# Reshaping a minibinder's interface with U24-ctenitoxin-Pn1a

The binder covered a surface of U24-ctenitoxin-Pn1a, from the spider Phoneutria nigriventer, where strands bearing aromatic side chains met loops of mixed hydrophobic and polar character, along with part of a helix. All structures and binding effects described here were computed, and none was measured.

Target sequence: ARPKSDCEKHRESTEKTGTIMKLIPKCKENSDYEELQCYEDSKFCVCYDKKGHAASPISTKVKECGCYLKQKERKDSGRESAIIPQCEEDGKWAKKQLWEFNKSCWCVDEKGEQVGKIHHDCDSLKCE

Starting 82-residue minibinder: MKELIKKFGDLVERKVLEKAVKLMGRKDPFTIERKNYTLAAARKKVDKKKKTATYIVMVFNKYGRQIRAGRVEIPLEELKNN

A model of the two together, with the target as the first chain:
């Protein structure tokens, strides 16, 4: 039998406690945490990283996790010059990304991928 | 207030529970963030015959994992002065 994932262990621990309202975390078919964890009765959601730690606020506005997860990954790297992506409250990428270190900016698509070139006149840059 | 203290008083500071009841009269849903935990609350229903509102209340640790949750009934009288 293969080792249990962190998510599977988390599920077992929650089930053994038997709490009425405690929500059991959702695991993917590959046993990793589902990124978006929602508490159905309250409509609060949170994004979980691979360790089951929050990458987003606990909020009814969170709908997707890609930007929040990249944000946490970059913050966790410990690099002083890491580019920390800017996310909307719902977890979408802010369409214009800024890096204050060198005053650069660029537009991104829905997946956070750069569209077009890097600019340094960020007030004038318009993104779709 | 009595039900909140009974279900959450060992985990959540009394002043945070008092703030939660005041917020229940003013906004829905809401969170109260503290250093080591977050309290989140959402109204589920209002029972006009009992004159109560039922809330789901959840507490999350500093890592964002839910460590307690419960339903509480709050008398509407406690909400209308906030």
């Amino acid at each position: 039998a293969r080792p249990k994932s962190d998510c599977e262990k988390h599920r077992e621990s929650t089930e053994k406690t038997g709490t009425i309202m405690k929500l059991i975390p959702k695991c993917k078919e590959n046993s990793d945490y589902e990124e978006l964890q929602c508490y159905e009765d309250s409509k609060f959601c949170v994004c979980y990283d691979k360790k089951g730690h929050a990458a987003s606020p606990i909020s009814t506005k969170v709908k997707e996790c890609g930007c929040y997860l990249k944000q946490k990954e970059r913050k966790d790297s410990g690099r002083e010059s890491a580019i920390i992506p800017q996310c909307e409250e719902d977890g979408k990428w802010a369409k214009k990304q800024l890096w204050e270190f060198n005053k650069s900016c660029w537009c991104v698509d829905e997946k956070g991928e750069q569209v077009g070139k890097i600019h340094h006149d960020c007030d004038s840059l318009k993104c779709e | 207030m009595k039900e909140l203290i009974k279900k959450f008083g060992d985990l959540v500071e009394r002043k945070v529970l008092e703030k939660a009841v005041k917020l229940m009269g003013r906004k829905d849903p809401f969170t109260i963030e503290r250093k080591n935990y977050t309290l989140a609350a959402a109204r589920k229903k209002v029972d006009k015959k009992k004159k109560t509102a039922t809330y789901i209340v959840m507490v999350f640790n500093k890592y964002g994992r839910q460590i307690r949750a419960g339903r509480v009934e709050i008398p509407l009288e406690e909400l209308k002065n906030n």

At the outset, binder M58 and F60 lay against target Y39, while binder P29, T31, A40 and M58 gathered around target F44. The binder loop from Y63 to Q66 supplied hydrogen bonds, and binder R71 formed a salt bridge with target D41. Each design was made from, and compared with, the best one so far, called the baseline. Replacements always refer to the binder.

## The strands near target M21

I56V + G70A left predicted binding essentially unchanged. Binder I56 had rested on target M21, whereas the shorter valine met target S42. Position 70 only grazed target M21 as either glycine or alanine, so the added methyl group appeared to contribute little. Neither replacement was kept.

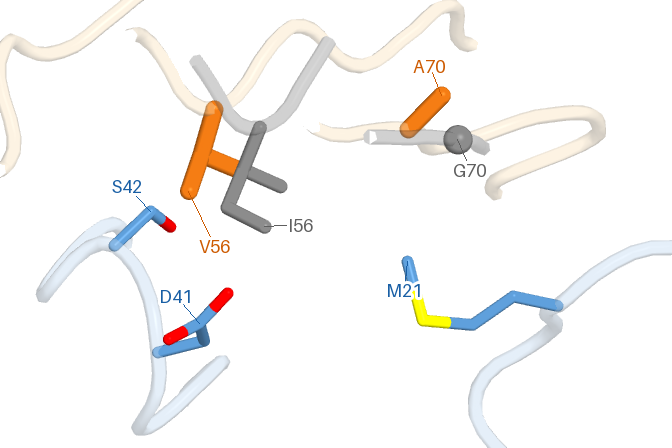
I56V + G70A near target M21, D41 and S42, with old side chains gray, new ones orange and target residues blue. Dashes in these pictures mark polar contacts in a single prediction; only those that persist from model to model count as bonds in the text.

## The hydrogen-bonding loop and the aromatic patch

With R65S + A69W, predicted binding was greatly reduced. Binder R65 had leaned on target H10 and hydrogen-bonded to target Y33 and the backbone of K51 and G52. Serine lacks that reach, and tryptophan may have crowded the spot where binder A69 met target M21. No reliable bound arrangement emerged to test either explanation.

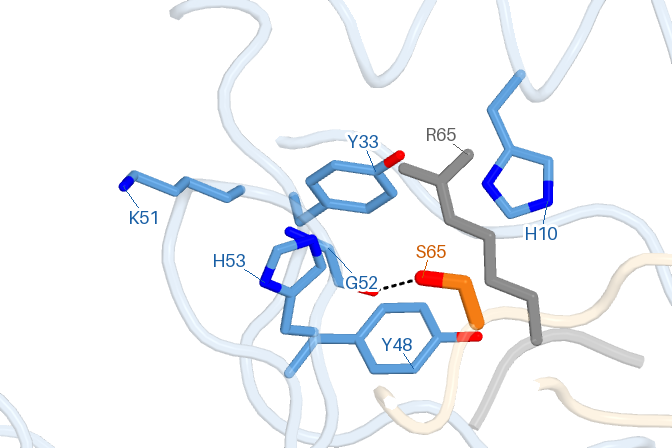
R65S beside target H10, Y33, K51 and G52.

The design carrying I56V + M58H + R65D was far less likely to bind, by the model, and could not be placed reliably. Histidine put a polar ring where binder M58 had touched target Y39 and F44. Aspartate, unlike arginine, cannot donate hydrogen bonds to backbone carbonyls. Since I56V had been tolerated earlier, the other two replacements were the likelier causes.

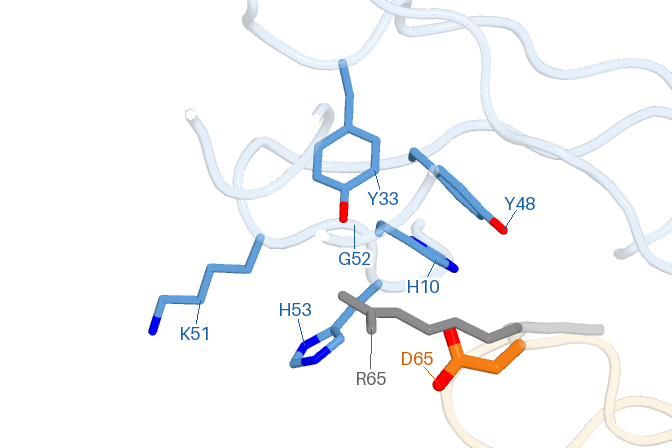
R65D with target H10, Y33, K51 and G52.

R65S + Q66W reduced predicted binding. Of the arginine's contacts, serine retained only the hydrogen bond to the target G52 backbone. Tryptophan lay against target T14 and L23, giving up the glutamine's contact with Y39, and binder T38 parted from target I58. Either the thinner hydrogen bonding or the bulky ring could have been responsible.

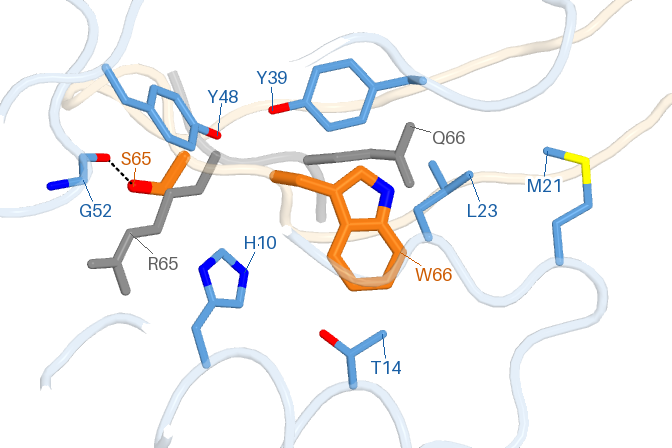
Q66W and R65S among target H10, T14, L23, Y39 and G52.

Predicted binding was sharply reduced by T31K + F60V. Binder F60 had spanned target Y39 and I58, which valine was probably too short to do, while lysine brought a charge to where binder T31 had met target F44. The model gave no dependable complex, and the starting design remained the baseline.

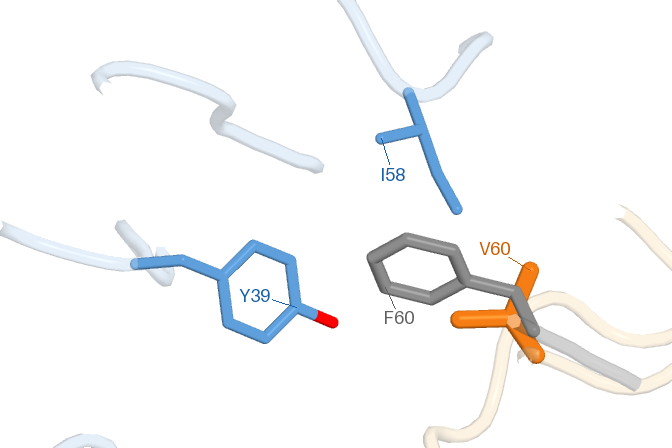
F60V next to target Y39 and I58.

## The side chains facing target L23 and T60

P29E + Q66L + G70S improved predicted binding. Leucine preserved the glutamine's contact with target Y39 and added target L23, plausibly a better match for these nonpolar neighbours. Glutamate lost the proline's contact with target F44 but hydrogen-bonded to target T60, and serine 70 found no lasting partner. Their contributions could not be separated, and all three entered the new baseline.

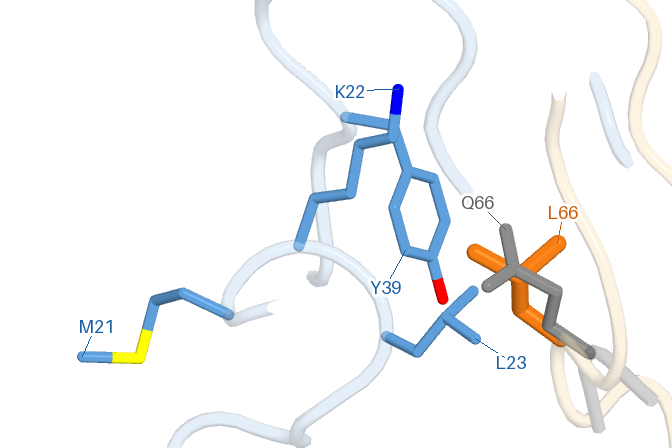
Q66L near target M21, K22, L23 and Y39.

After F30V + R65Q, predicted binding was about the same, and the baseline stood. Glutamine still touched target H10 and hydrogen-bonded to the target G52 backbone, although the bonds to Y33 and K51 disappeared. Position 30 only brushed target F44 before and after. This suggested that a long, neutral hydrogen-bond donor could stand in for arginine.

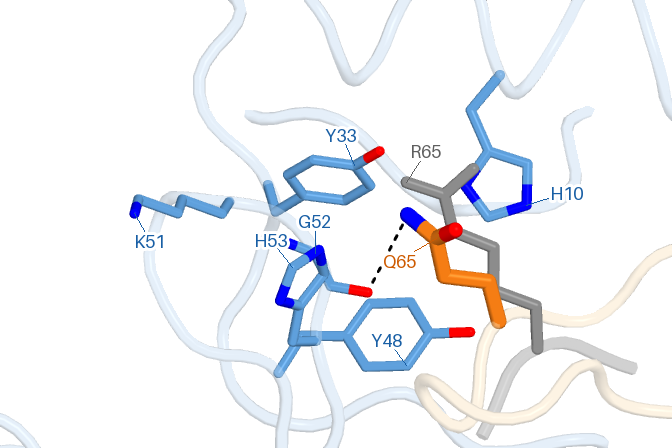
R65Q facing target H10, Y33, K51 and G52.

By the model, F30W + A42D + L66M made the binder less likely to bind. Methionine kept the leucine's partners and added target K22, while tryptophan stayed marginal. Aspartate went beyond the alanine's simple contact, hydrogen-bonding to target S42 and the K43 backbone. These gains did not explain the result. Possible costs were partial burial of a charge beside target F44 and the separation of binder M58 from target Y39.

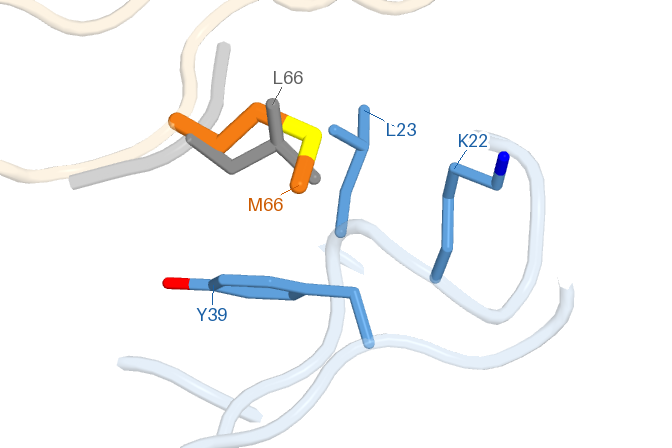
L66M alongside target K22, L23 and Y39.

E29P + I56V made no appreciable difference to predicted binding and was not retained. Proline traded the hydrogen bond to target T60 for renewed contact with target F44. Valine touched target D41 and S42, as isoleucine did in this baseline, and also met M21. The exchanges may have roughly balanced.

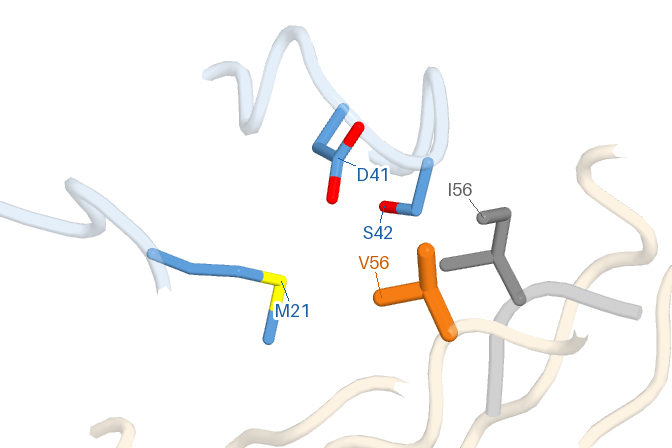
I56V with target M21, D41 and S42.

## The loop along target H53 and A54

G64I + L66I greatly reduced predicted binding. Isoleucine 66 had the same partners as leucine. Isoleucine 64 kept the backbone hydrogen bond to target Y48 and added contacts with target A54 and I58, but binder T38 lost target I58 and binder Y63 lost target H53. A branched side chain in place of flexible glycine may have strained the loop and displaced its neighbours.

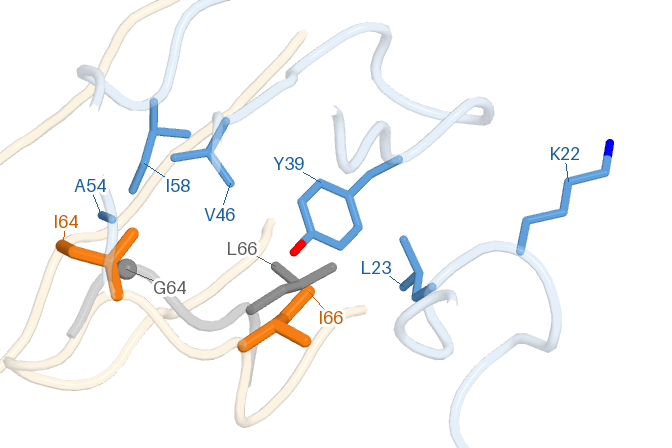
G64I + L66I among target L23, Y39, A54 and I58.

The model rated A42L + Y63N much less likely to bind. Asparagine preserved the tyrosine's contact with target H53 and its main-chain hydrogen bond with target A54. Leucine met target K43 instead of S42, binder K44 came close to the like charge of target K43, and binder M58 left target Y39. Bulk at position 42 may have shifted the strands, though losing the aromatic ring at 63 could also have mattered.

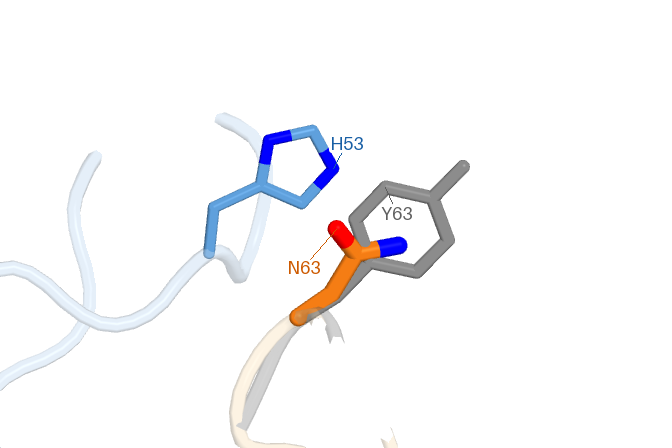
Y63N beside target H53.

For T31E + R65L + A69F, predicted binding was again greatly reduced. No trustworthy complex was obtained, leaving only the old contacts as clues. Leucine could not supply the arginine's side-chain hydrogen bonds, glutamate introduced a charge near target F44, and phenylalanine needed much more room than the alanine that had skimmed target L23.

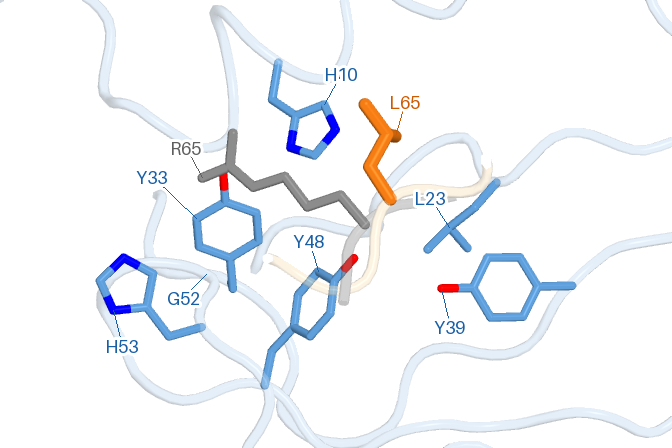
R65L near target H10, Y33, Y48 and G52.

K44R + Y63F left predicted binding effectively unchanged and was not carried forward. Phenylalanine maintained the tyrosine's interactions with target H53 and A54, suggesting that the hydroxyl was dispensable. Arginine, like the lysine before it, hydrogen-bonded to the target D41 backbone, although it also sat near the positive charge of target K43.

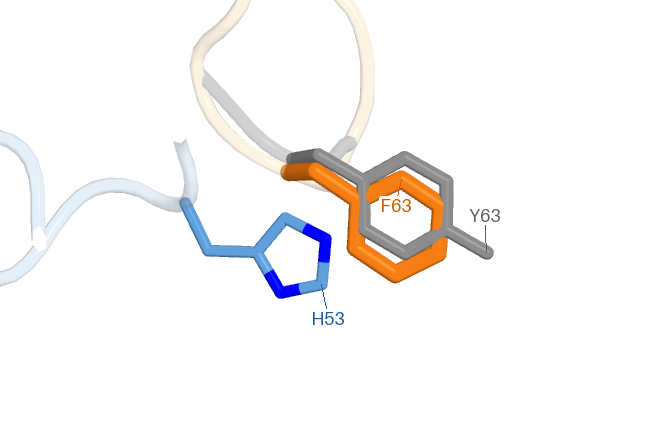
Y63F against target H53.

## The surface around target Y39 and F44

With I56V + L66A, predicted binding was improved, and this design became the baseline. Valine kept the isoleucine's contacts with target D41 and S42, while alanine held on to target Y39 and lost L23. Binder E29 and A42 gained contact with target F44 as binder T31 lost it. The smaller side chains may have let the binder settle differently, and leucine's bulk was apparently unnecessary at 66.

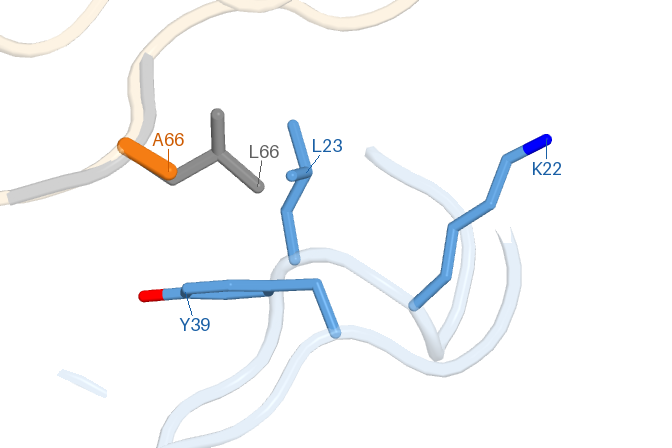
L66A next to target K22, L23 and Y39.

A42F + F60L reduced predicted binding. Phenylalanine 42 extended the alanine's contact with target F44 to target E40 and T60, and binder K44 switched from target D41 to a salt bridge with E40. Leucine 60 kept target I58 but no longer reached Y39. The new contacts seemingly did not compensate for the missing aromatic ring at 60 or for a disturbed fit around 42.

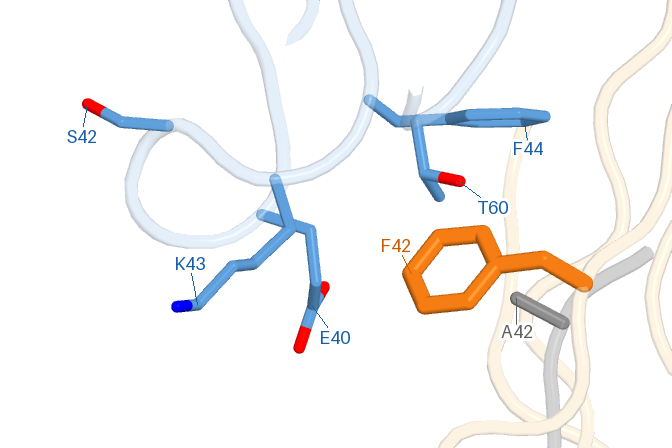
A42F among target E40, S42, K43, F44 and T60.

E29P + V56I gave a design more likely to bind, by the model, and both were carried forward. Proline lay against target F44 and T60 without the glutamate's hydrogen bonds, and isoleucine added target M21 to the valine's partners. Binder T31, A66 and A69 gained target F44, L23 and M21 respectively, although binder A42 and M58 lost target F44. A better overall nonpolar fit may have outweighed the lost bonds.

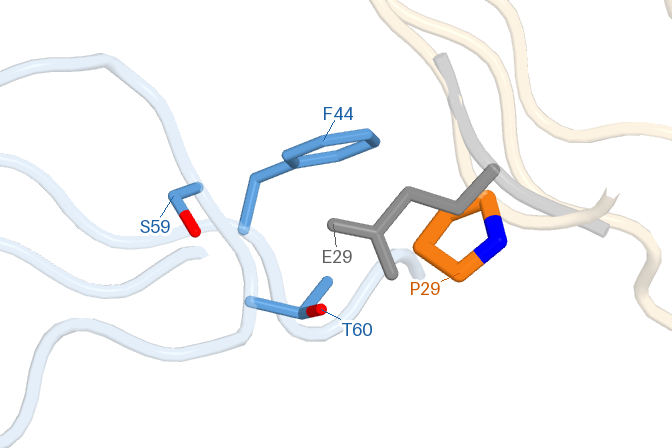
E29P beside target F44, S59 and T60.

Predicted binding was strongly reduced by T38M + A42F. Methionine touched target I58, as threonine had. Where alanine 42 had made only glancing contact, phenylalanine pressed against target E40, K43 and F44. Binder P29 and T31 both lost target F44, and P29 also lost target T60. The ring may have wedged this edge open, though its effect was not isolated.

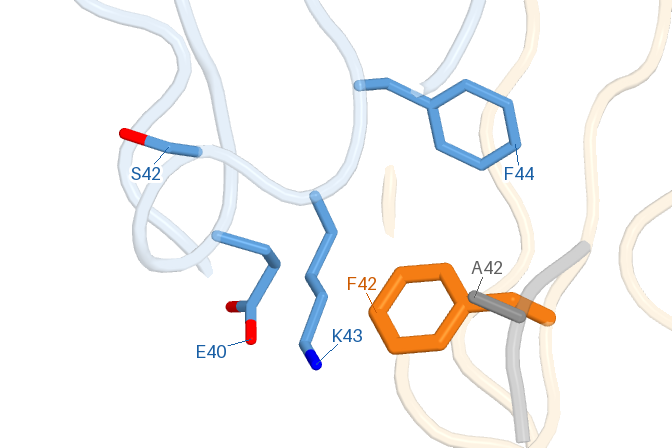
A42F with target E40, S42, K43 and F44.

## The polar contacts at target D41 and G52

Y55W + R71S left predicted binding about level, so the baseline was retained. Position 55 had no persistent contact with either ring in place. Serine gave up the arginine's salt bridge with target D41, which suggested that this pairing added little, as is common when water competes for charged groups.

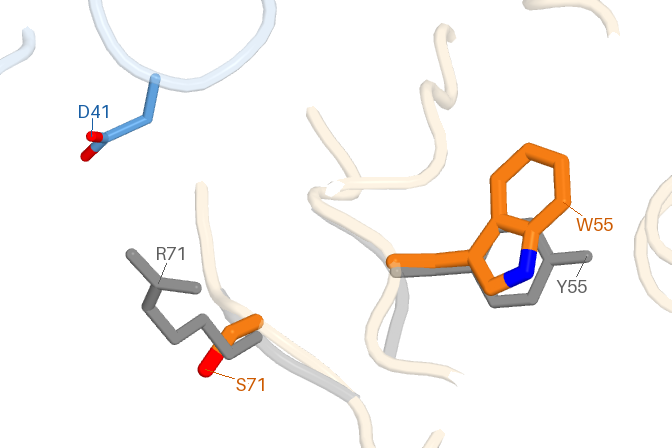
R71S and Y55W shown with target D41.

The combination Y63T + R65T + S70E was less likely to bind, by the model. Threonine 63 preserved the interactions with target H53 and A54, but threonine 65 kept only target H10 and none of the arginine's hydrogen bonds. Glutamate 70 lacked even the serine's faint contacts, and binder R71 approached the like charge of target K22. The lost hydrogen bonds were a plausible cause, but not the only candidate.

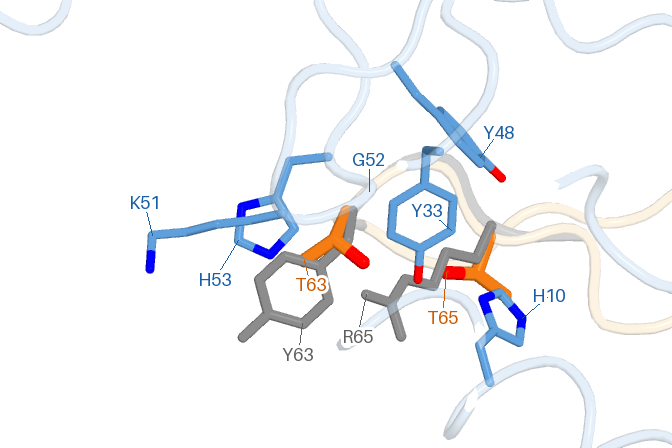
R65T and Y63T near target H10, Y33, G52 and H53.

## The whole interface

The best design overall was the baseline produced by E29P + V56I.

Final sequence: MKELIKKFGDLVERKVLEKAVKLMGRKDPFTIERKNYTLAAARKKVDKKKKTATYIVMVFNKYGRAIRASRVEIPLEELKNN

Because positions 29 and 56 had returned to their original residues, it differed from the start only by Q66A + G70S, yet its predicted binding was greatly improved and its interface was modelled with confidence. Binder A66 touched both target L23 and Y39, whereas binder S70 only skimmed target I20 and M21. That made position 66 the likelier contributor, although neither replacement was tested alone.

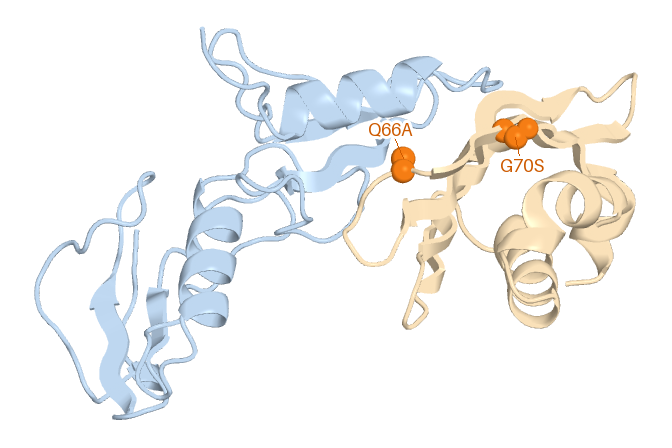
The final complex, with the target pale blue, the binder pale orange and side chains that differ from the start as orange spheres.

The predictions favored a closely fitted, largely nonpolar face: binder M58 and F60 over target Y39, binder T38 and F60 against target I58, and compact binder P29, T31 and A40 around target F44. Alanine at binder position 66 suited the site between target L23 and Y39, with binder I56 and A69 covering target M21.

They also favored a binder loop able to hydrogen-bond to the target, with an aromatic ring at 63, glycine at 64 and a long donor such as arginine or glutamine at 65. The hydroxyl of binder Y63 and the salt bridge from binder R71 appeared optional.

Since every replacement came with others, the features to avoid were inferred from combinations. Predicted binding fell in designs with a larger residue than alanine at binder position 42 or 69, a charge at 31, histidine at 58, a smaller aliphatic residue at 60, isoleucine at 64, or a short or nonpolar side chain at 65. Added contacts often came at the expense of neighbouring ones, and the predictions favored side chains that left the surrounding interface well seated.